Researcher: A loop phenylalanine, flanked by a leucine and a glutamate, marks the site on our target, ribosomal RNA small subunit methyltransferase H from Chloroflexota.

The target sequence is: MTKVNEPAISPIHVPVMSTEAIEGLGLTPGGAYIDCNVGEGGHADAIFRAGDDVSVLGIDLDDTALNFARLRLADYTDRLELAQSNFSELAHIAGGGLFEGVLFDLGVSSLQLDTPERGFSFRNEAALDMRFDPQTELTAYDIVNHYQERELAAVIREYGEEPRARSIARAIINRRRITTTTELADVVKRAVNWSTRSRVHPATRTFQALRIAVNGELDNLEKGLMAAIQALRPNGRLVVLSYHSLEDRVVKNVMRREASECICPPGLPICVCEHTPTLSLINRRVITPSDEEIRSNPRARSAKLRIAQRI

The starting design, a helical minibinder of 64 residues, is: NRRRRRRRKKYFEKARRALGKFHFAMVRLRFRNRNGKKFSDKLLEQFVKTFRELRKELRAFLKA

Co-folded model of the target and the binder:
């Protein structure tokens, strides 16, 4: 039977900081790797192309993305397993494992952004959804239309880091019911006196906040990172790409804690915590994309890469 | 003896590679069992193959 040949990578779906992520993983012949946000398979394809006889477990909540990944990665089927799961549950799949590396590519995939009906972007009109897992109940519509002003402002302030959260929340409530992404973006734009000189659309932080709240992203990230450490063999690599400061803060804090000899409060005369380090840091400062990559792939602009090694 | 250490290192790397493949086969079986997916004859044959290769490479390393 003749194989169907498709381009391995299209320009629209180039994975962010692929060279740096692959170098961070430290690929070894015959090694097994986890891609915790496999999406449509961009990084997984890069792992297979750079590796010698490597295997990949790819994880995503979004079955649509996994279907595209199956097509892209069809040549690697004997060394590939794709799992529909939340990476916070990684321990159930890979706990006690001997994985050589684990990769997290956080944030919204290119496919989710380019699929207007999912509601992650305000470029096209769509329902206020934003769920990574369509089987869950909470949507962006529920937050936007049913939260009390205080609760809505808290979501926008905390998950969006938006100083004008109260004004935005009040504007949203005054315009309820809001049913579409473009309608919401318009309400936020008017509430903050947005200028065309700004490089960032004024609704960007609000949409990020809603996405994080809908999906429980920060709590799931911490659980996933801890599970990834347990899946790694000694000397295995943990590689994390984050796209906003809240994600990066979680990654930084977990890696620093797990690399520390002691986590006792400062000033204690003796150590009482019984903490034992599980990681060593590969880079102390974040790695960021080159200017060339940012020009060719705008999704890379906010990317930060952190690498640690299992002790 | 530098030559002996290099030879043992080569055999060890082959054994480590075989262990990785066996481990991944186990992960695939665990995932499919947990999710109620059927085990194809091809998957089971691949699992047995990786075990046989691991045994072969471990024997070679122990003799090195």

How do they meet?

Modeller: Every structure and binding outcome here is a prediction, with no experimental measurement behind it. The binder's first helix lies across that phenylalanine, target F99, and the neighbouring strands. Around them, the binder's basic side chains pair with the target's D52, D53, D78, E81 and E100.

Researcher: The first round replaces binder F with Y at position 24. Which way does binding move, if at all?

Modeller: Sharply downward, in the prediction. Binder F24 rests against target A32, S55, V56, L57, R79 and L80, whereas the tyrosine variant has no reliable placement. The added hydroxyl may be hard to accommodate there.

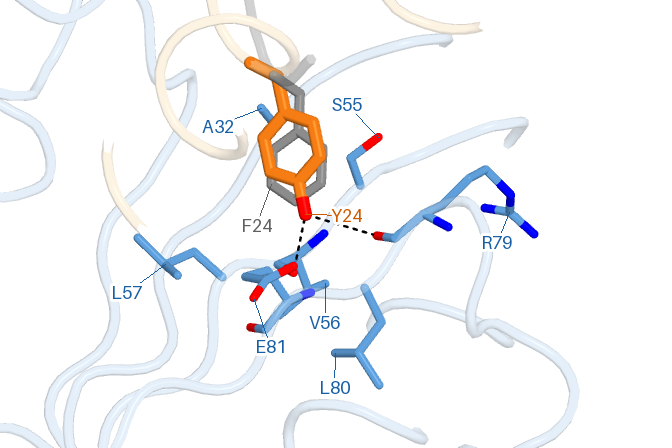
F to Y at position 24, with the old side chain gray, the new one orange and target residues, including A32, S55 and L57, blue. Dashes in these pictures mark polar contacts in a single prediction; a bond that most other predictions lack is treated as absent in the text.

Researcher: Would F to T at position 24 leave binding unaffected?

Modeller: No, predicted binding drops steeply, and the model cannot settle on a complex. Threonine is probably too small and polar to cover the surface under the ring.

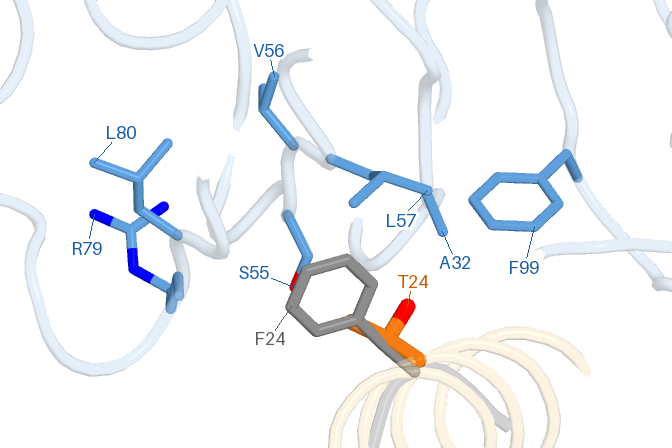
F to T at position 24, overlaid on the earlier pose beside target A32, V56 and L57.

Researcher: Briefly, F to P at position 24 and binding?

Modeller: It is predicted to impair it severely, with no dependable docking. Proline removes the aromatic ring and also a backbone hydrogen bond donor, so it may distort the first helix too.

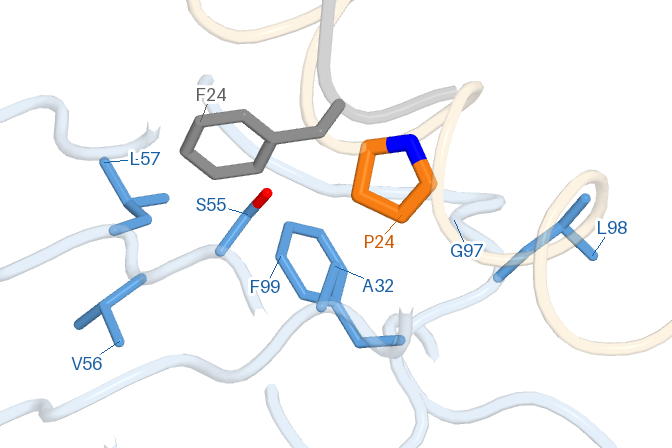
F to P at position 24, overlaid on the earlier pose near target A32, L57 and F99.

Researcher: For K to H at position 21, what is the direction of any change?

Modeller: Downward: modelled binding weakens. Binder K21, on the first helix, forms a salt bridge with target D53. Histidine still touches D53 and hydrogen bonds to its side chain and backbone, but it is mostly uncharged, which suggests that the charge matters.

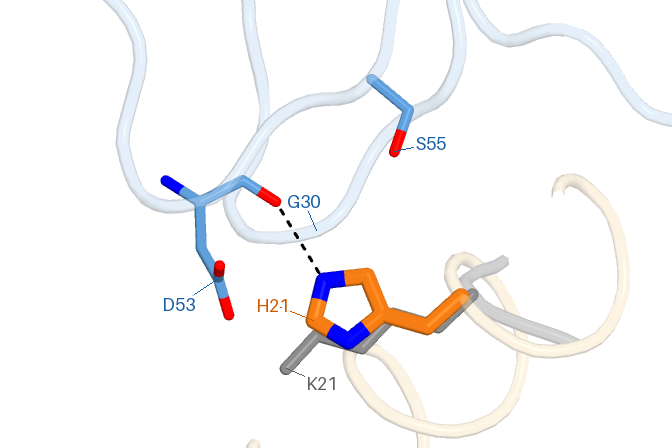
K to H at position 21, with target G30, D53 and S55.

Researcher: Is binding indifferent to R to P at position 30?

Modeller: No, it is expected to fall a long way. Binder R30 hydrogen bonds to the backbone of target I93 and G95, while the variant finds no convincing pose. Proline cannot make those bonds and probably disrupts the first helix.

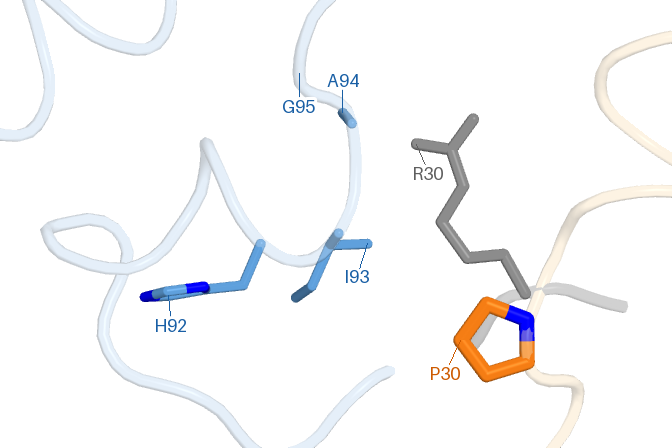
R to P at position 30, overlaid on the earlier pose by target H92, I93, A94 and G95.

Researcher: And R to Y at position 30?

Modeller: That impairs predicted binding. Tyrosine leans on target H92 and I93 in place of arginine's backbone bonds. Other contacts shift: binder R28 and R34 gain bonds to the target backbone, while binder H23 loses its bond to target L98. The gains apparently fail to cover the losses.

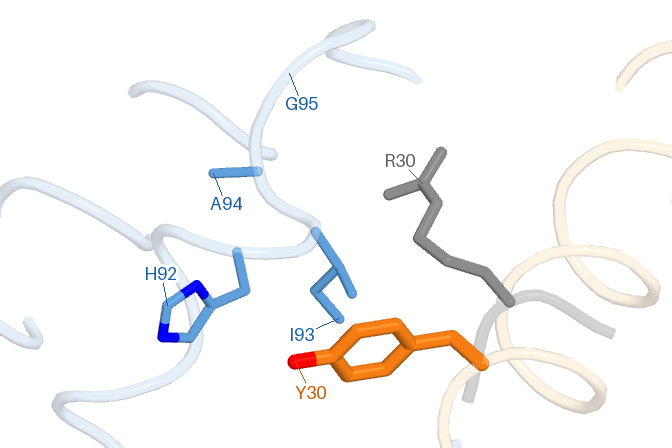
R to Y at position 30, with target H92, I93 and G95.

Researcher: Take R to N at position 17, F to D at position 24 and K to H at position 42 together. Which way does binding go?

Modeller: Far downward, by prediction, with no trustworthy complex. The replacements remove the binder's charged partners for target D52 and D78, and put a carboxylate where the ring sits. The aspartate is a plausible culprit given the earlier rounds, but its effect is not isolated.

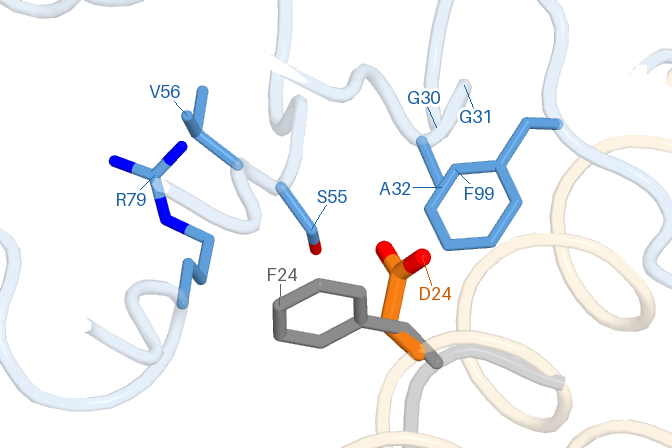
F to D at position 24, overlaid on the earlier pose near target A32, S55 and V56.

Researcher: Would binding stay the same with R to Q at position 16, G to I at position 20 and F to N at position 24?

Modeller: No, computed binding drops greatly, and the binder's placement becomes uncertain. The arginine that pairs with target E100 goes, a branched side chain replaces a glycine grazing target G30, and a small amide replaces the ring. Any of these could contribute.

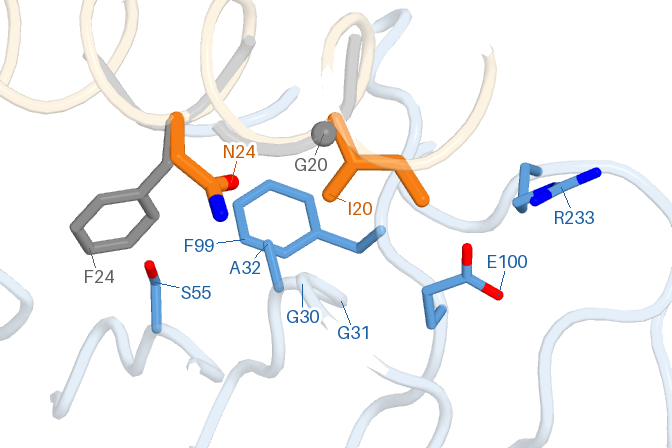
F to N at position 24 and G to I at position 20, overlaid on the earlier pose near target G30, A32, F99 and E100.

Researcher: In short, what does F to W at position 24 do?

Modeller: It has essentially no predicted effect. Tryptophan keeps most of phenylalanine's contacts, trades target A32 for E81 and hydrogen bonds to the backbone of target D78, while neighbouring contacts come and go. A large, mostly nonpolar ring seems to suit this spot. The starting design remains the running best.

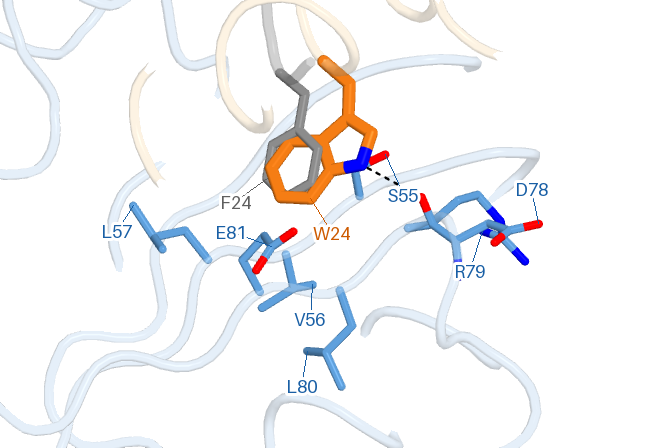
F to W at position 24, with target S55, L57, D78 and E81.

Researcher: For R to A at position 17, does binding move up, down or neither?

Modeller: Up: predicted binding improves, and this becomes the running best. Binder R17 touches target P29 and G30 and pairs with D52, whereas alanine keeps only P29. The contacts don't explain the gain, though alanine's preference for helices might help.

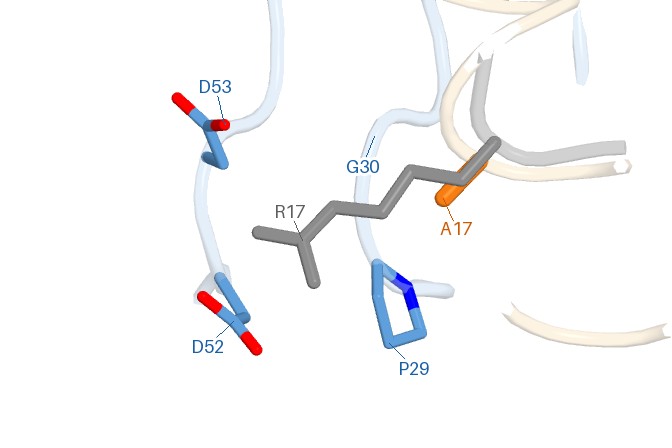
R to A at position 17, with target P29, G30, D52 and D53.

Researcher: On that design, would L to A at position 62 leave binding unaffected?

Modeller: Yes, essentially unaffected in the model. Neither side chain at this second-helix position makes lasting contact with the target. The replacement is not kept.

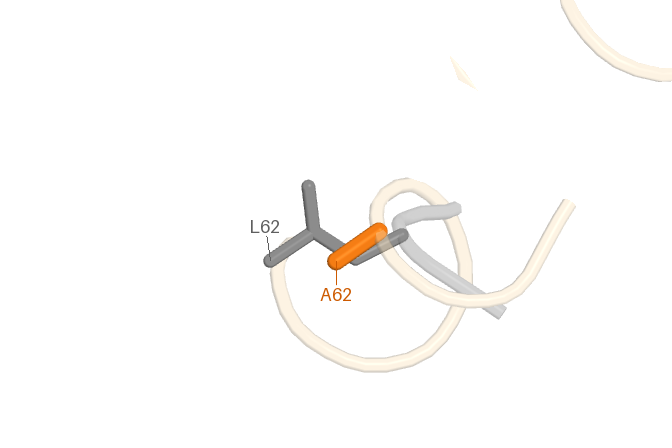
L to A at position 62, with no target residue near enough to draw.

Researcher: What about R to Q at position 16, H to R at position 23 and R to Q at position 34?

Modeller: Together they impair predicted binding and are set aside. Binder R16 now lies near target R233, so glutamine removes one like-charge pairing. But R23 creates another with R233, giving up histidine's contacts with target L98 and F99. Binder Q34 only brushes target H92, against which arginine rests. The cost could come from several of these changes.

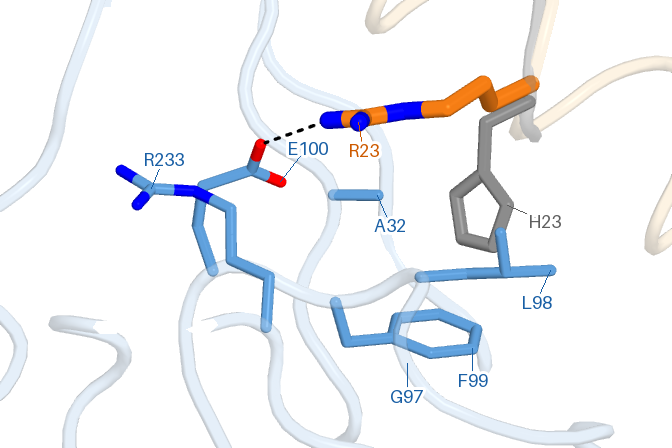
H to R at position 23, with target L98, F99, E100 and R233.

Researcher: Which direction, if any, for V to W at position 27?

Modeller: Upward: modelled binding improves, and W27 joins A17 in the running best. Valine, on the first helix, touches only target F99. Tryptophan also reaches L57, E81 and L98, and hydrogen bonds to the backbone of A94. Binder F24 exchanges its contacts with target L57 and L80 for F99. The indole seems to fill space that valine leaves open.

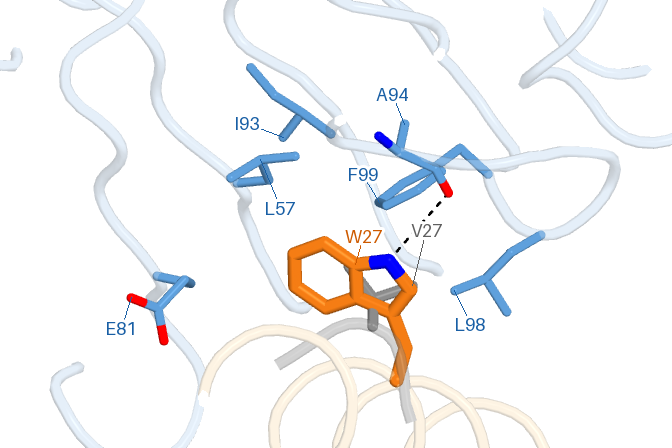
V to W at position 27, with target L57, E81, A94, L98 and F99.

Researcher: Is binding unchanged by A to G at position 17, R to I at position 28 and Q to L at position 46?

Modeller: No, it is predicted to fall sharply, leaving no credible pose. Binder R28 pairs with target E81 and bonds to the backbone of T77, D78 and L80, while binder Q46 bonds to target D78. Isoleucine and leucine side chains cannot do this, and glycine may loosen the helix. Their shares cannot be separated, and none is kept.

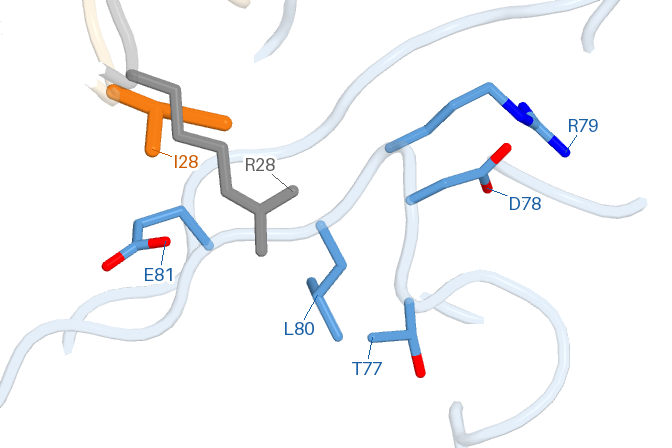
R to I at position 28, with target T77, D78, L80 and E81.

Researcher: Briefly, G to R at position 20, K to R at position 42 and K to A at position 63?

Modeller: They improve predicted binding, and all enter the running best. Where glycine only skims target G30, R20 lies along G30 and G31, bonds to the backbone of P29 and forms a salt bridge with E100. On the second helix, R42 turns a marginal contact with target D78 into a salt bridge. Position 63 has no stable contact either way. The arginines plausibly help, though neither is tested alone.

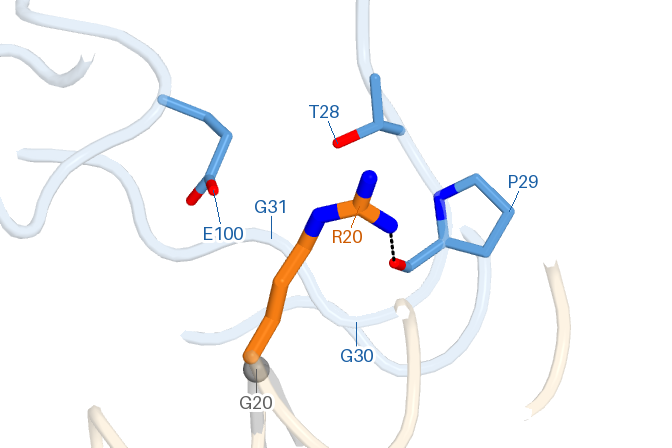
G to R at position 20, with target P29, G30, G31 and E100.

Researcher: For F to Y at position 31, N to F at position 35 and K to R at position 56, how does binding change, if at all?

Modeller: It deteriorates greatly in the prediction, so the running best stands. Binder Y31 keeps phenylalanine's contacts with target E81 and I93, F35 scarcely reaches target H92, and R56 stays out of the interface. Elsewhere, binder W27 loses its bond to target A94, and R42 its salt bridge with target D78. Those indirect losses may matter, but they cannot be assigned to one replacement.

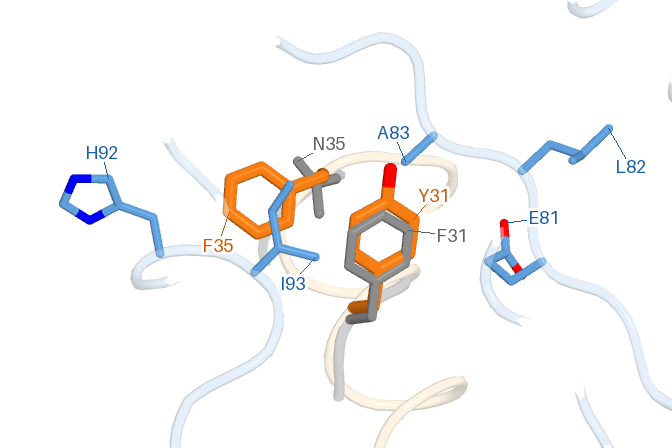
F to Y at position 31 and N to F at position 35, with target E81, A83, H92 and I93.

Researcher: Which design is best overall?

Modeller: The one carrying R to A at position 17, G to R at position 20, V to W at position 27, K to R at position 42 and K to A at position 63. Its predicted binding is far better than the start's, and its interface is modelled with confidence.

Its sequence is: NRRRRRRRKKYFEKARAALRKFHFAMWRLRFRNRNGKKFSDRLLEQFVKTFRELRKELRAFLAA

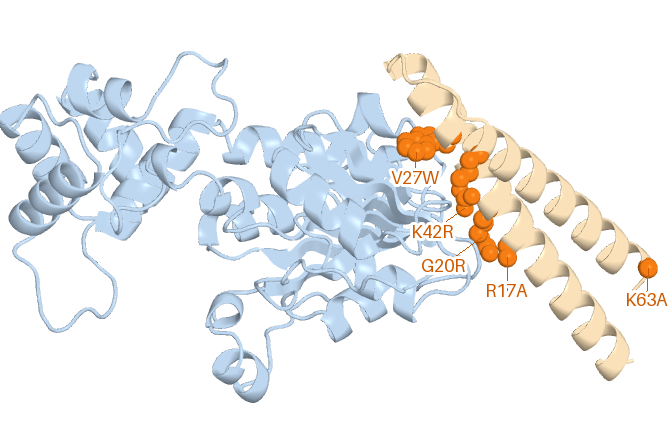
The whole final complex, with the target pale blue, the binder pale orange and side chains that differ from the start as orange spheres.

Researcher: So what does this target want from a binder?

Modeller: The predictions favor an aromatic centre on an unbroken helix. That means binder F24 over target A32, S55, V56 and F99, and W27 reaching between target L57, A94 and F99, flanked by binder H23 and F31. Tryptophan is also tolerated at position 24, though it is tried only alongside V27.

Around that centre, they favor positive side chains facing the target's acids: binder K21 at D53 and, on evidence from combined replacements, R20 at E100, R28 at E81 and R42 at D78. Not every salt bridge pays, since alanine is preferred to arginine at position 17.

They argue against proline in the contact helix, tyrosine or small polar residues at position 24, histidine at 21 and tyrosine at 30. More tentatively, they discourage arginine at 23, beside target R233, and nonpolar replacements for the binder side chains that hydrogen bond to the target's D78 loop.